Scientist: A phenylalanine on an exposed strand sits at the heart of this site, on an Lrp/AsnC family transcriptional regulator from Hyphomicrobiales.

The target is: MDKPRTEPLDDLDRRILAVMQQDNRLSFAELAERVASSAASCVRRVKRLRDAGVIVADIAIVDPKLVGKSLTAVINIELEAERRDLVDAFKRQMRDAPEVTQCYMVTGDADFVVVVTVEDITAFEAFTQKWLYANPNLRKFRSMIMLDRVKFEPRVAI

The starting minibinder is: GKIVPVGEYDRKDPENAPVRLVEDYARAFYENGRMEKEDLEEILKAAKTKTASELAKMLDKFVRL

The predicted pose of the binder on its target:
Amino acid sequence: MDKPRTEPLDDLDRRILAVMQQDNRLSFAELAERVASSAASCVRRVKRLRDAGVIVADIAIVDPKLVGKSLTAVINIELEAERRDLVDAFKRQMRDAPEVTQCYMVTGDADFVVVVTVEDITAFEAFTQKWLYANPNLRKFRSMIMLDRVKFEPRVAI
Amino acid sequence: GKIVPVGEYDRKDPENAPVRLVEDYARAFYENGRMEKEDLEEILKAAKTKTASELAKMLDKFVRL
Repeated sequence: MDKPRTEPLDDLDRRILAVMQQDNRLSFAELAERVASSAASCVRRVKRLRDAGVIVADIAIVDPKLVGKSLTAVINIELEAERRDLVDAFKRQMRDAPEVTQCYMVTGDADFVVVVTVEDITAFEAFTQKWLYANPNLRKFRSMIMLDRVKFEPRVAI
Repeated sequence: GKIVPVGEYDRKDPENAPVRLVEDYARAFYENGRMEKEDLEEILKAAKTKTASELAKMLDKFVRL
């Protein structure tokens, strides 16, 4: 049972989350002005939202091209055997692979969708050797090289 | 912009080879205007004798263009 919090979100919680998803560099005074509350209330509420796991992380979003990571690929994965131990091993491998930025277990024709960001084709070929070809339970993969990042917003409408 | 399938690997395919996936990446770059036909022909010719790693190095300059 994974209940992340003990209380439902109220309207102020929702406004705080909406503002923070757009700009997480606001001081609590600035946040309070935006949501029509007090700084003290925002401090308590943000702490509660973090402690409850509603706010998962505070991170900078970096443009990969500007740090030399010019190639992103989307990979559809099909496993040979879908026994629980082998599926869990694949999940651990993807969590451990530093080139993997996203990994989703999905319904449909593929078992997983994996997103990889690396410097170039040499690095991507090395990734496929180390993490895909070497895995005997991997049946098929299809890689698609990203041509344009049309939208990347790790936000949810609230 | 056409979505071009790039690099399909199937462990059960007797024709599977890492170098084939790198060839597919080269074709995708050409089809999307990142490479001239002469460059593609050079890469496909090299694929007959080079490893996937060696061929990938030939493609790297087209990623950064």

How do they meet?

Colleague: A binder loop pairs with the strand carrying that residue, Phe141, while two helices cover neighbouring hydrophobic side chains. All structures and binding changes here are computed, not measured. Residues numbered above 65 are the target's; the rest are the binder's unless I say otherwise.

Scientist: What does E8Q/P18F/A52N/K57T do?

Colleague: Glu8 forms a salt bridge with Arg142, while Pro18, Ala52 and Lys57 touch Tyr133, Glu125 and Thr122, respectively. This candidate is predicted to bind much more weakly. No reliable complex emerges, though lost charge pairing and crowding are plausible causes.

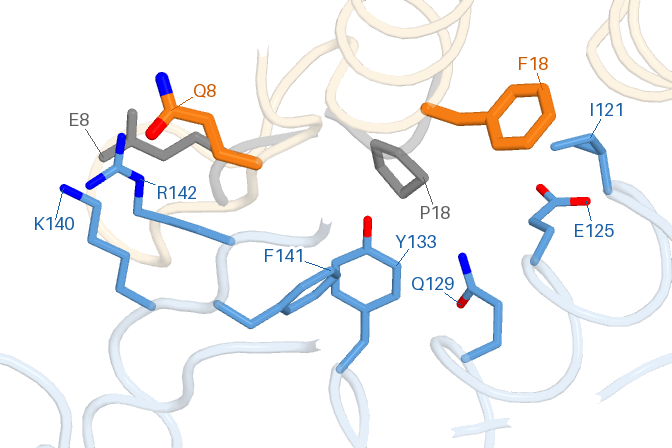
P18F and E8Q near Tyr133 and Arg142, with old side chains gray, new ones orange and target residues blue. The close-ups each come from a single predicted structure, whose polar contacts are dashed; the text counts only contacts that most of the models share.

Scientist: And E8D/Y9F/R11K/S53E?

Colleague: Beside the Glu8 bridge, Tyr9 lies against Phe141, Arg11 hydrogen-bonds to the backbone of Tyr133, Asn135 and Leu138, and Ser53 bonds to Glu125. The set is predicted to impair binding greatly. Asp8 and Phe9 preserve their contacts, but Lys11 trades those bonds for Pro136, and Glu53 may repel Glu125.

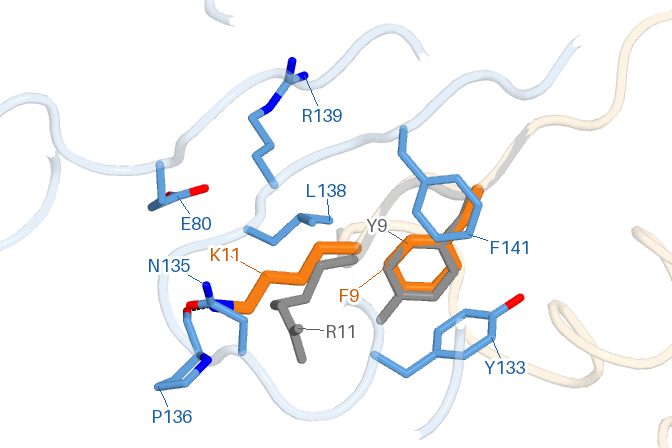
R11K and Y9F beside Tyr133, Pro136 and Phe141.

Scientist: What about V6R/A52Y/A56V/V63M?

Colleague: Val6 grazes the strand, Ala52 meets Glu125, and Ala56 and Val63 touch Ile121. The candidate is predicted to bind far more weakly. Its placement is uncertain; every replacement is larger, so crowding is possible.

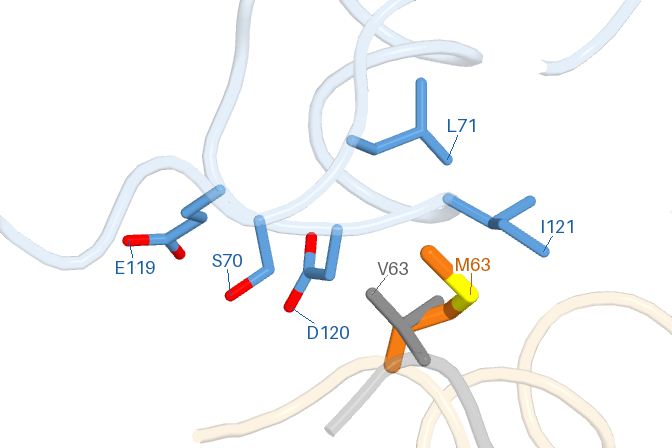
V63M near Ser70, Leu71 and Ile121.

Scientist: How does Y9W/D10R/L21F fare?

Colleague: Tyr9 and Leu21 contact Phe141, and Asp10 pairs with Arg139 and Lys140. These mutations are predicted to impair binding severely. Without a dependable structure, I can only suspect that the larger rings compete for space.

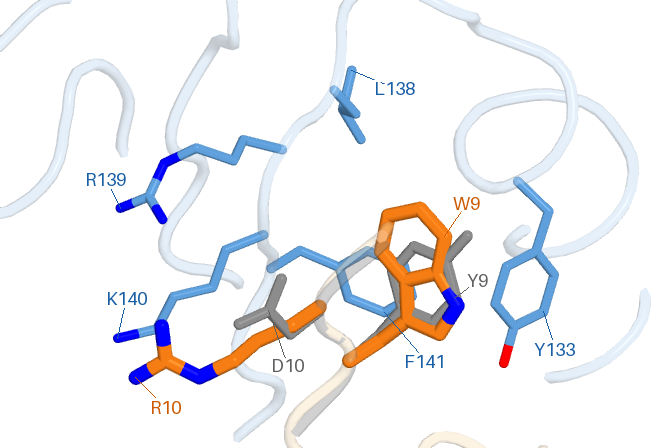
Y9W and D10R beside Arg139, Lys140 and Phe141.

Scientist: And Y9L/R11Y/A56M/R64Y?

Colleague: Tyr9 and Arg11 hold the strand and preceding loop, Ala56 meets Ile121, and Arg64 has no steady partner. This one is predicted to bind much more weakly. The arrangement is unresolved, but tyrosine probably cannot reproduce arginine's hydrogen bonds.

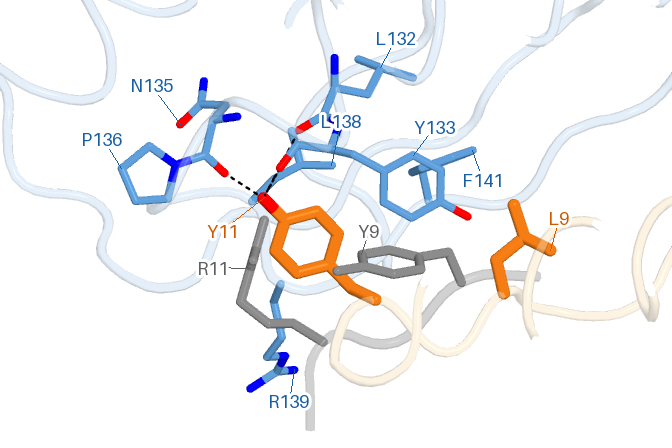
R11Y and Y9L near Asn135, Leu138 and Phe141.

Scientist: What happens with G7I/E8D/R11K/F29L?

Colleague: Gly7 pairs with Ser143's backbone, Glu8 and Arg11 grip the strand and loop, and Phe29 covers Ile121 and Ile145. The combination is predicted to impair binding greatly, with no trustworthy geometry to explain why. The start remains the best design so far.

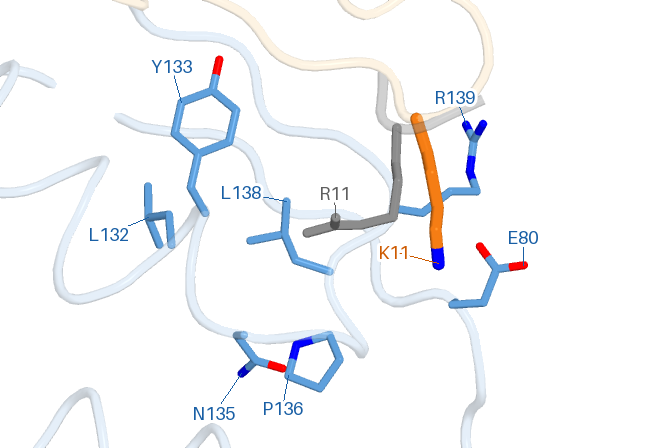
R11K beside Tyr133, Asn135 and Leu138.

Scientist: What about D10R/P14S/Y25L/S53A?

Colleague: Asp10 has its salt bridges, Pro14 lacks a steady contact, Tyr25 touches Phe124 and Ile145 and bonds to Ser143, and Ser53 bonds to Glu125. The candidate is predicted to bind more tightly and is carried forward. Leu25 keeps the hydrophobic contacts, Arg10 rests against Lys140, Ser14 brushes Tyr133, and Glu8 gains a bridge to Lys140. Several polar bonds disappear, so the contacts don't readily explain the gain.

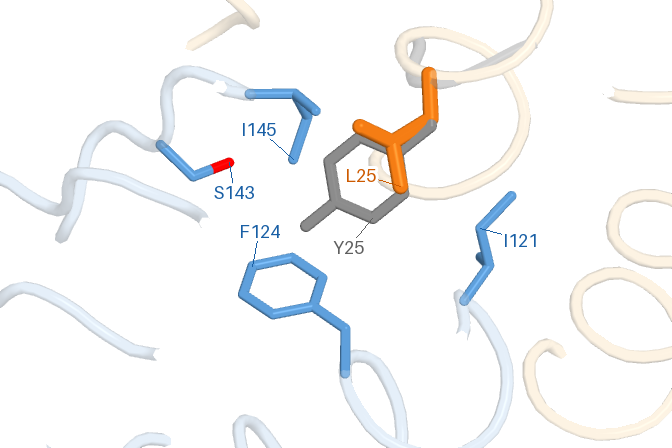
Y25L near Phe124, Ser143 and Ile145.

Scientist: From there, what does L21M/R34Y/M35L do?

Colleague: Leu21 now only skims Phe124 and Phe141, Arg34 bonds to Leu147's backbone, and Met35 has no regular partner. This set is predicted to improve binding and is kept. Tyr34 loses that bond, but Met21 settles against Phe124, Glu125, Thr128 and Phe141, suggesting that a longer, flexible chain fits this hollow better.

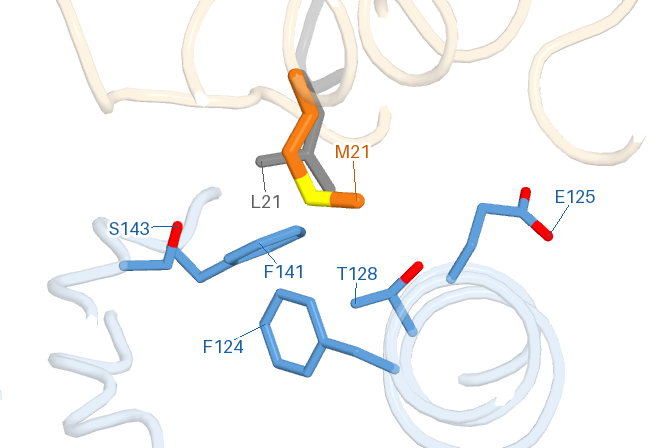
L21M among Phe124, Thr128 and Phe141.

Scientist: And Y9Q/R11Y/L65I?

Colleague: Tyr9 pairs with Phe141, Arg11 bonds to Tyr133 and Asn135, and Leu65 touches Leu71. The candidate is predicted to bind more weakly than the best design so far. All three positions largely disengage, probably loosening the binder's hold.

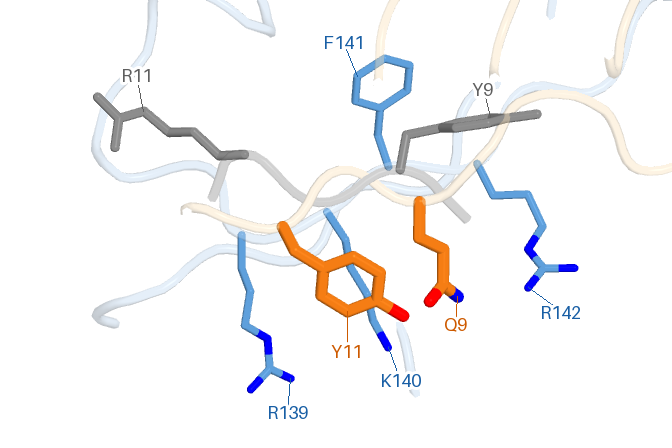
R11Y and Y9Q near Arg139 and Phe141, with the old binder overlaid on the new pose.

Scientist: How about R11Q/V22E/A52L/A53L?

Colleague: Arg11 holds the target loop, Ala52 contacts Glu125, and Val22 and Ala53 just reach that glutamate. The mutations are predicted to impair binding sharply. No clear docking emerges; losing arginine and placing an acid near Glu125 could both contribute.

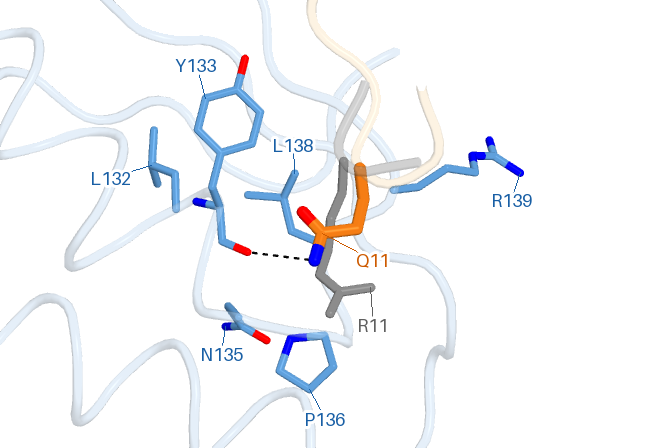
R11Q beside Tyr133, Asn135 and Pro136.

Scientist: What of E8D/Y9L/K12H/A56L?

Colleague: Glu8 pairs with Lys140, Tyr9 meets Phe141, Lys12 has no lasting contact, and Ala56 faces Ile121. This candidate is predicted to bind far more weakly. Its position is unreliable, leaving the cause open.

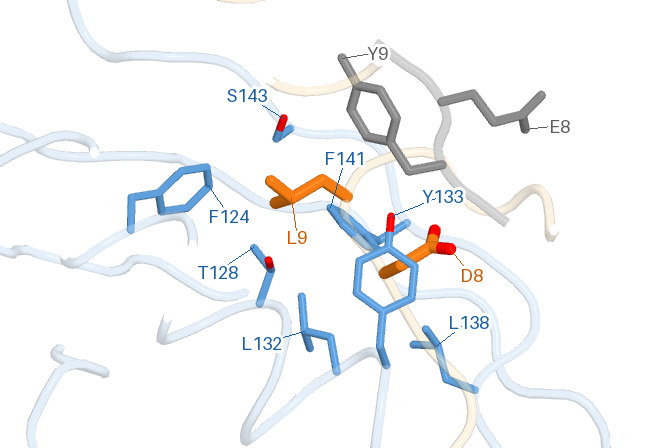
Y9L and E8D near Tyr133 and Phe141, with the candidate overlaid on the earlier pose.

Scientist: And I3P/Y34R/K37R/M58L?

Colleague: Tyr34 grazes Leu147, and the other three make no steady contact. The set is predicted to improve binding, giving a new best design so far. Arg34 recovers its bond to Leu147's backbone despite the target's positive Lys65 nearby, while binder Leu65 gains contacts with that lysine and Asp120. The restored bond may help, though it isn't tested alone.

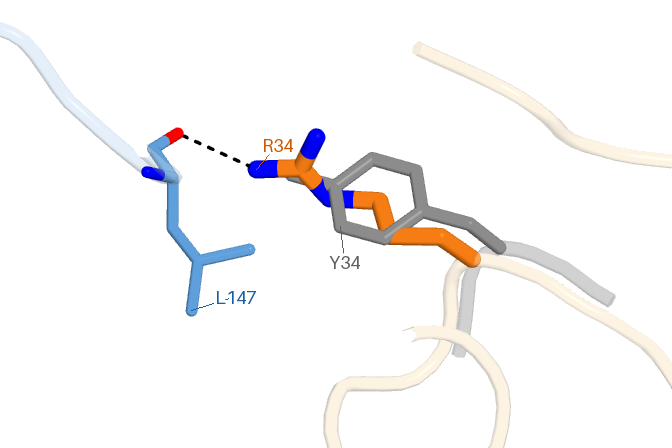
Y34R beside Leu147.

Scientist: What does F29L/A53I/A56Q do?

Colleague: Phe29 spans Ile121 and Ile145, Ala53 skims Glu125, and Ala56 touches Ile121. The candidate is predicted to bind much more weakly. Leu29 loses both isoleucines, Ile53 brushes Thr122, and Gln56 presses against Asp120 through Thr122, perhaps displacing the helices.

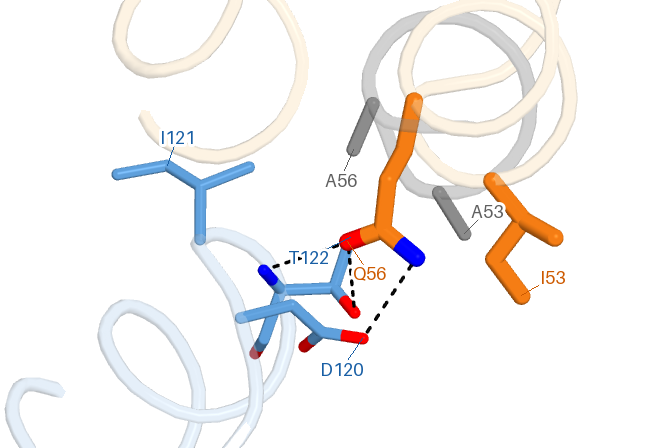
A56Q and A53I near Ile121 and Thr122, with the old binder overlaid on the new pose.

Scientist: How about Y9W/S14P/M21Y/L65F?

Colleague: Tyr9 meets Phe141, Ser14 touches Tyr133, Met21 fills its hollow, and Leu65 contacts Ser70, Leu71 and Asp120. These mutations are predicted to impair binding greatly. Trp9 adds contacts and Phe65 reaches Ile121, but Pro14 leaves Tyr133, and Tyr21 gives up Glu125 and Thr128 while bonding to Ser143. The rings may fit less well.

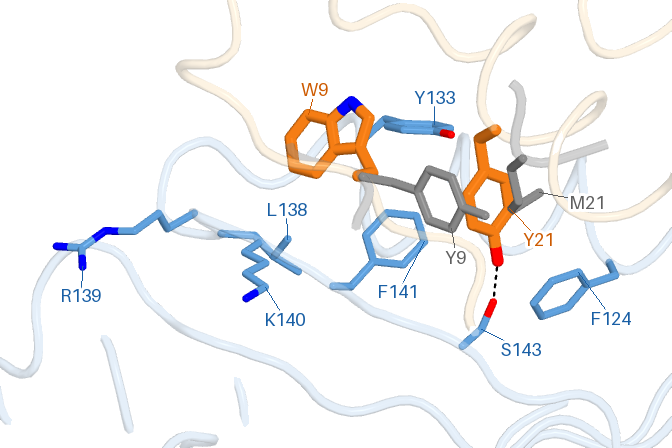
M21Y and Y9W around Phe124, Phe141 and Ser143.

Scientist: And R10I/A52E/L59Y?

Colleague: Arg10 lies against Lys140, Ala52 against Glu125, and Leu59 against Ile121. This one is predicted to bind far more weakly. There is no convincing complex, though Glu52 might repel Glu125.

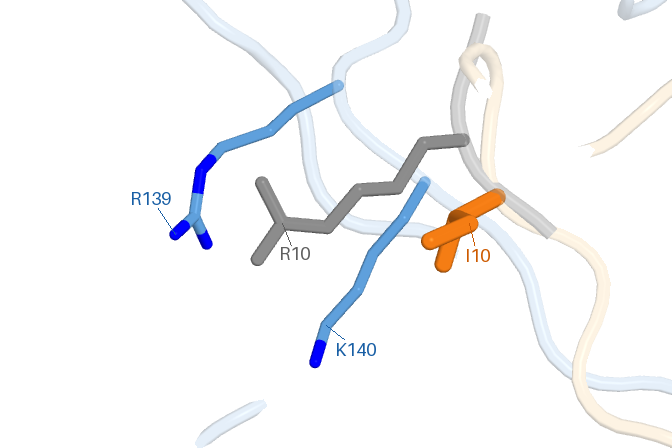
R10I near Arg139 and Lys140.

Scientist: What happens with R10D/S14D/L25F/A53S?

Colleague: Arg10 touches Lys140, Ser14 meets Tyr133, Leu25 covers Phe124 and Ile145, and Ala53 grazes Glu125. The set is predicted to impair binding. Asp10 forms no salt bridge, Ser53 changes little, and Phe25 adds Ser143. Asp14 leaves Tyr133 and Glu8 loses Lys140, which may outweigh the additions.

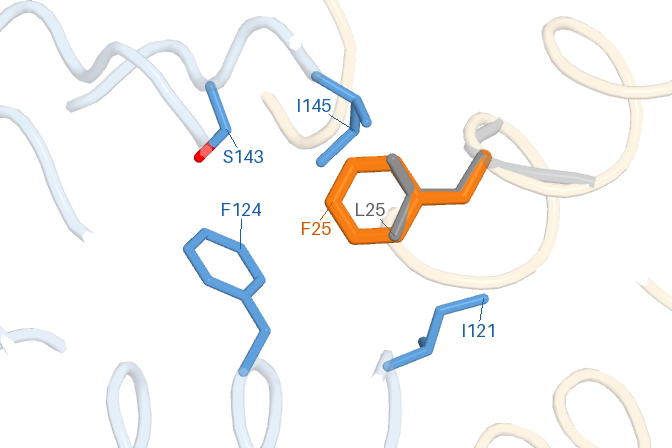
L25F beside Phe124, Ser143 and Ile145.

Scientist: And V6A/E8D/A52R/D60S?

Colleague: Val6 lies along Arg142 to Met144, Glu8 pairs with Lys140, Ala52 meets Glu125, and Asp60 bonds to the backbone of Ile121 and Thr122. The candidate is predicted to bind much more weakly. Asp8 and Arg52 form salt bridges, but Ala6 and Ser60 hardly reach the target. Aspartate suits the exposed amides at a helix's start, so losing it may be costly.

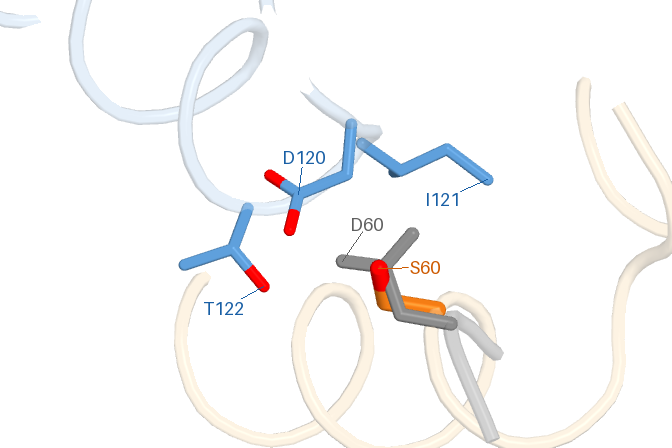
D60S near Asp120, Ile121 and Thr122.

Scientist: Which design is best overall?

Colleague: The one carrying I3P/D10R/P14S/L21M/Y25L/M35L/K37R/S53A/M58L, predicted to bind much more tightly than the start.

Its sequence is: GKPVPVGEYRRKDSENAPVRMVEDLARAFYENGRLEREDLEEILKAAKTKTAAELAKLLDKFVRL

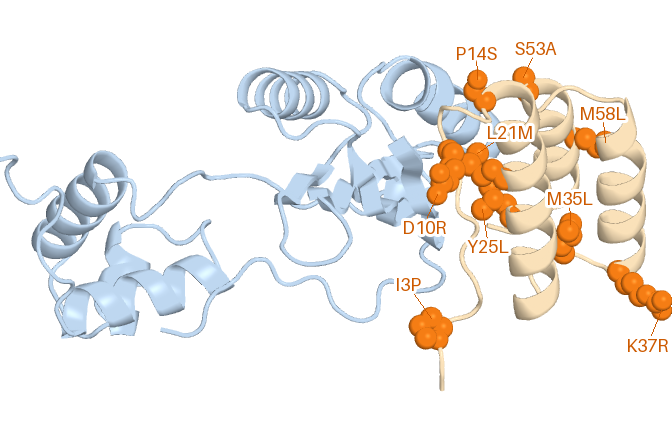
The final complex, with the target pale blue, the binder pale orange and changed side chains as orange spheres.

Scientist: What does this target want from a binder?

Colleague: The predictions favor a loop paired with the target strand, with Glu8 near Lys140, Tyr9 against Phe141, and Arg11 donating hydrogen bonds to the backbone of Tyr133 and Asn135. Across the hydrophobic patch, they favor flexible Met21, aliphatic Leu25 and aromatic Phe29, with small alanines at 52 and 56 facing the target helix. At the edges, Asp60 caps that helix and Arg34 reaches Leu147's backbone.

They disfavor replacing Tyr9, Arg11 or Asp60, shrinking Phe29, putting a ring at 21, or enlarging 52 and 56. Because the mutations always come in groups, each preference remains an inference.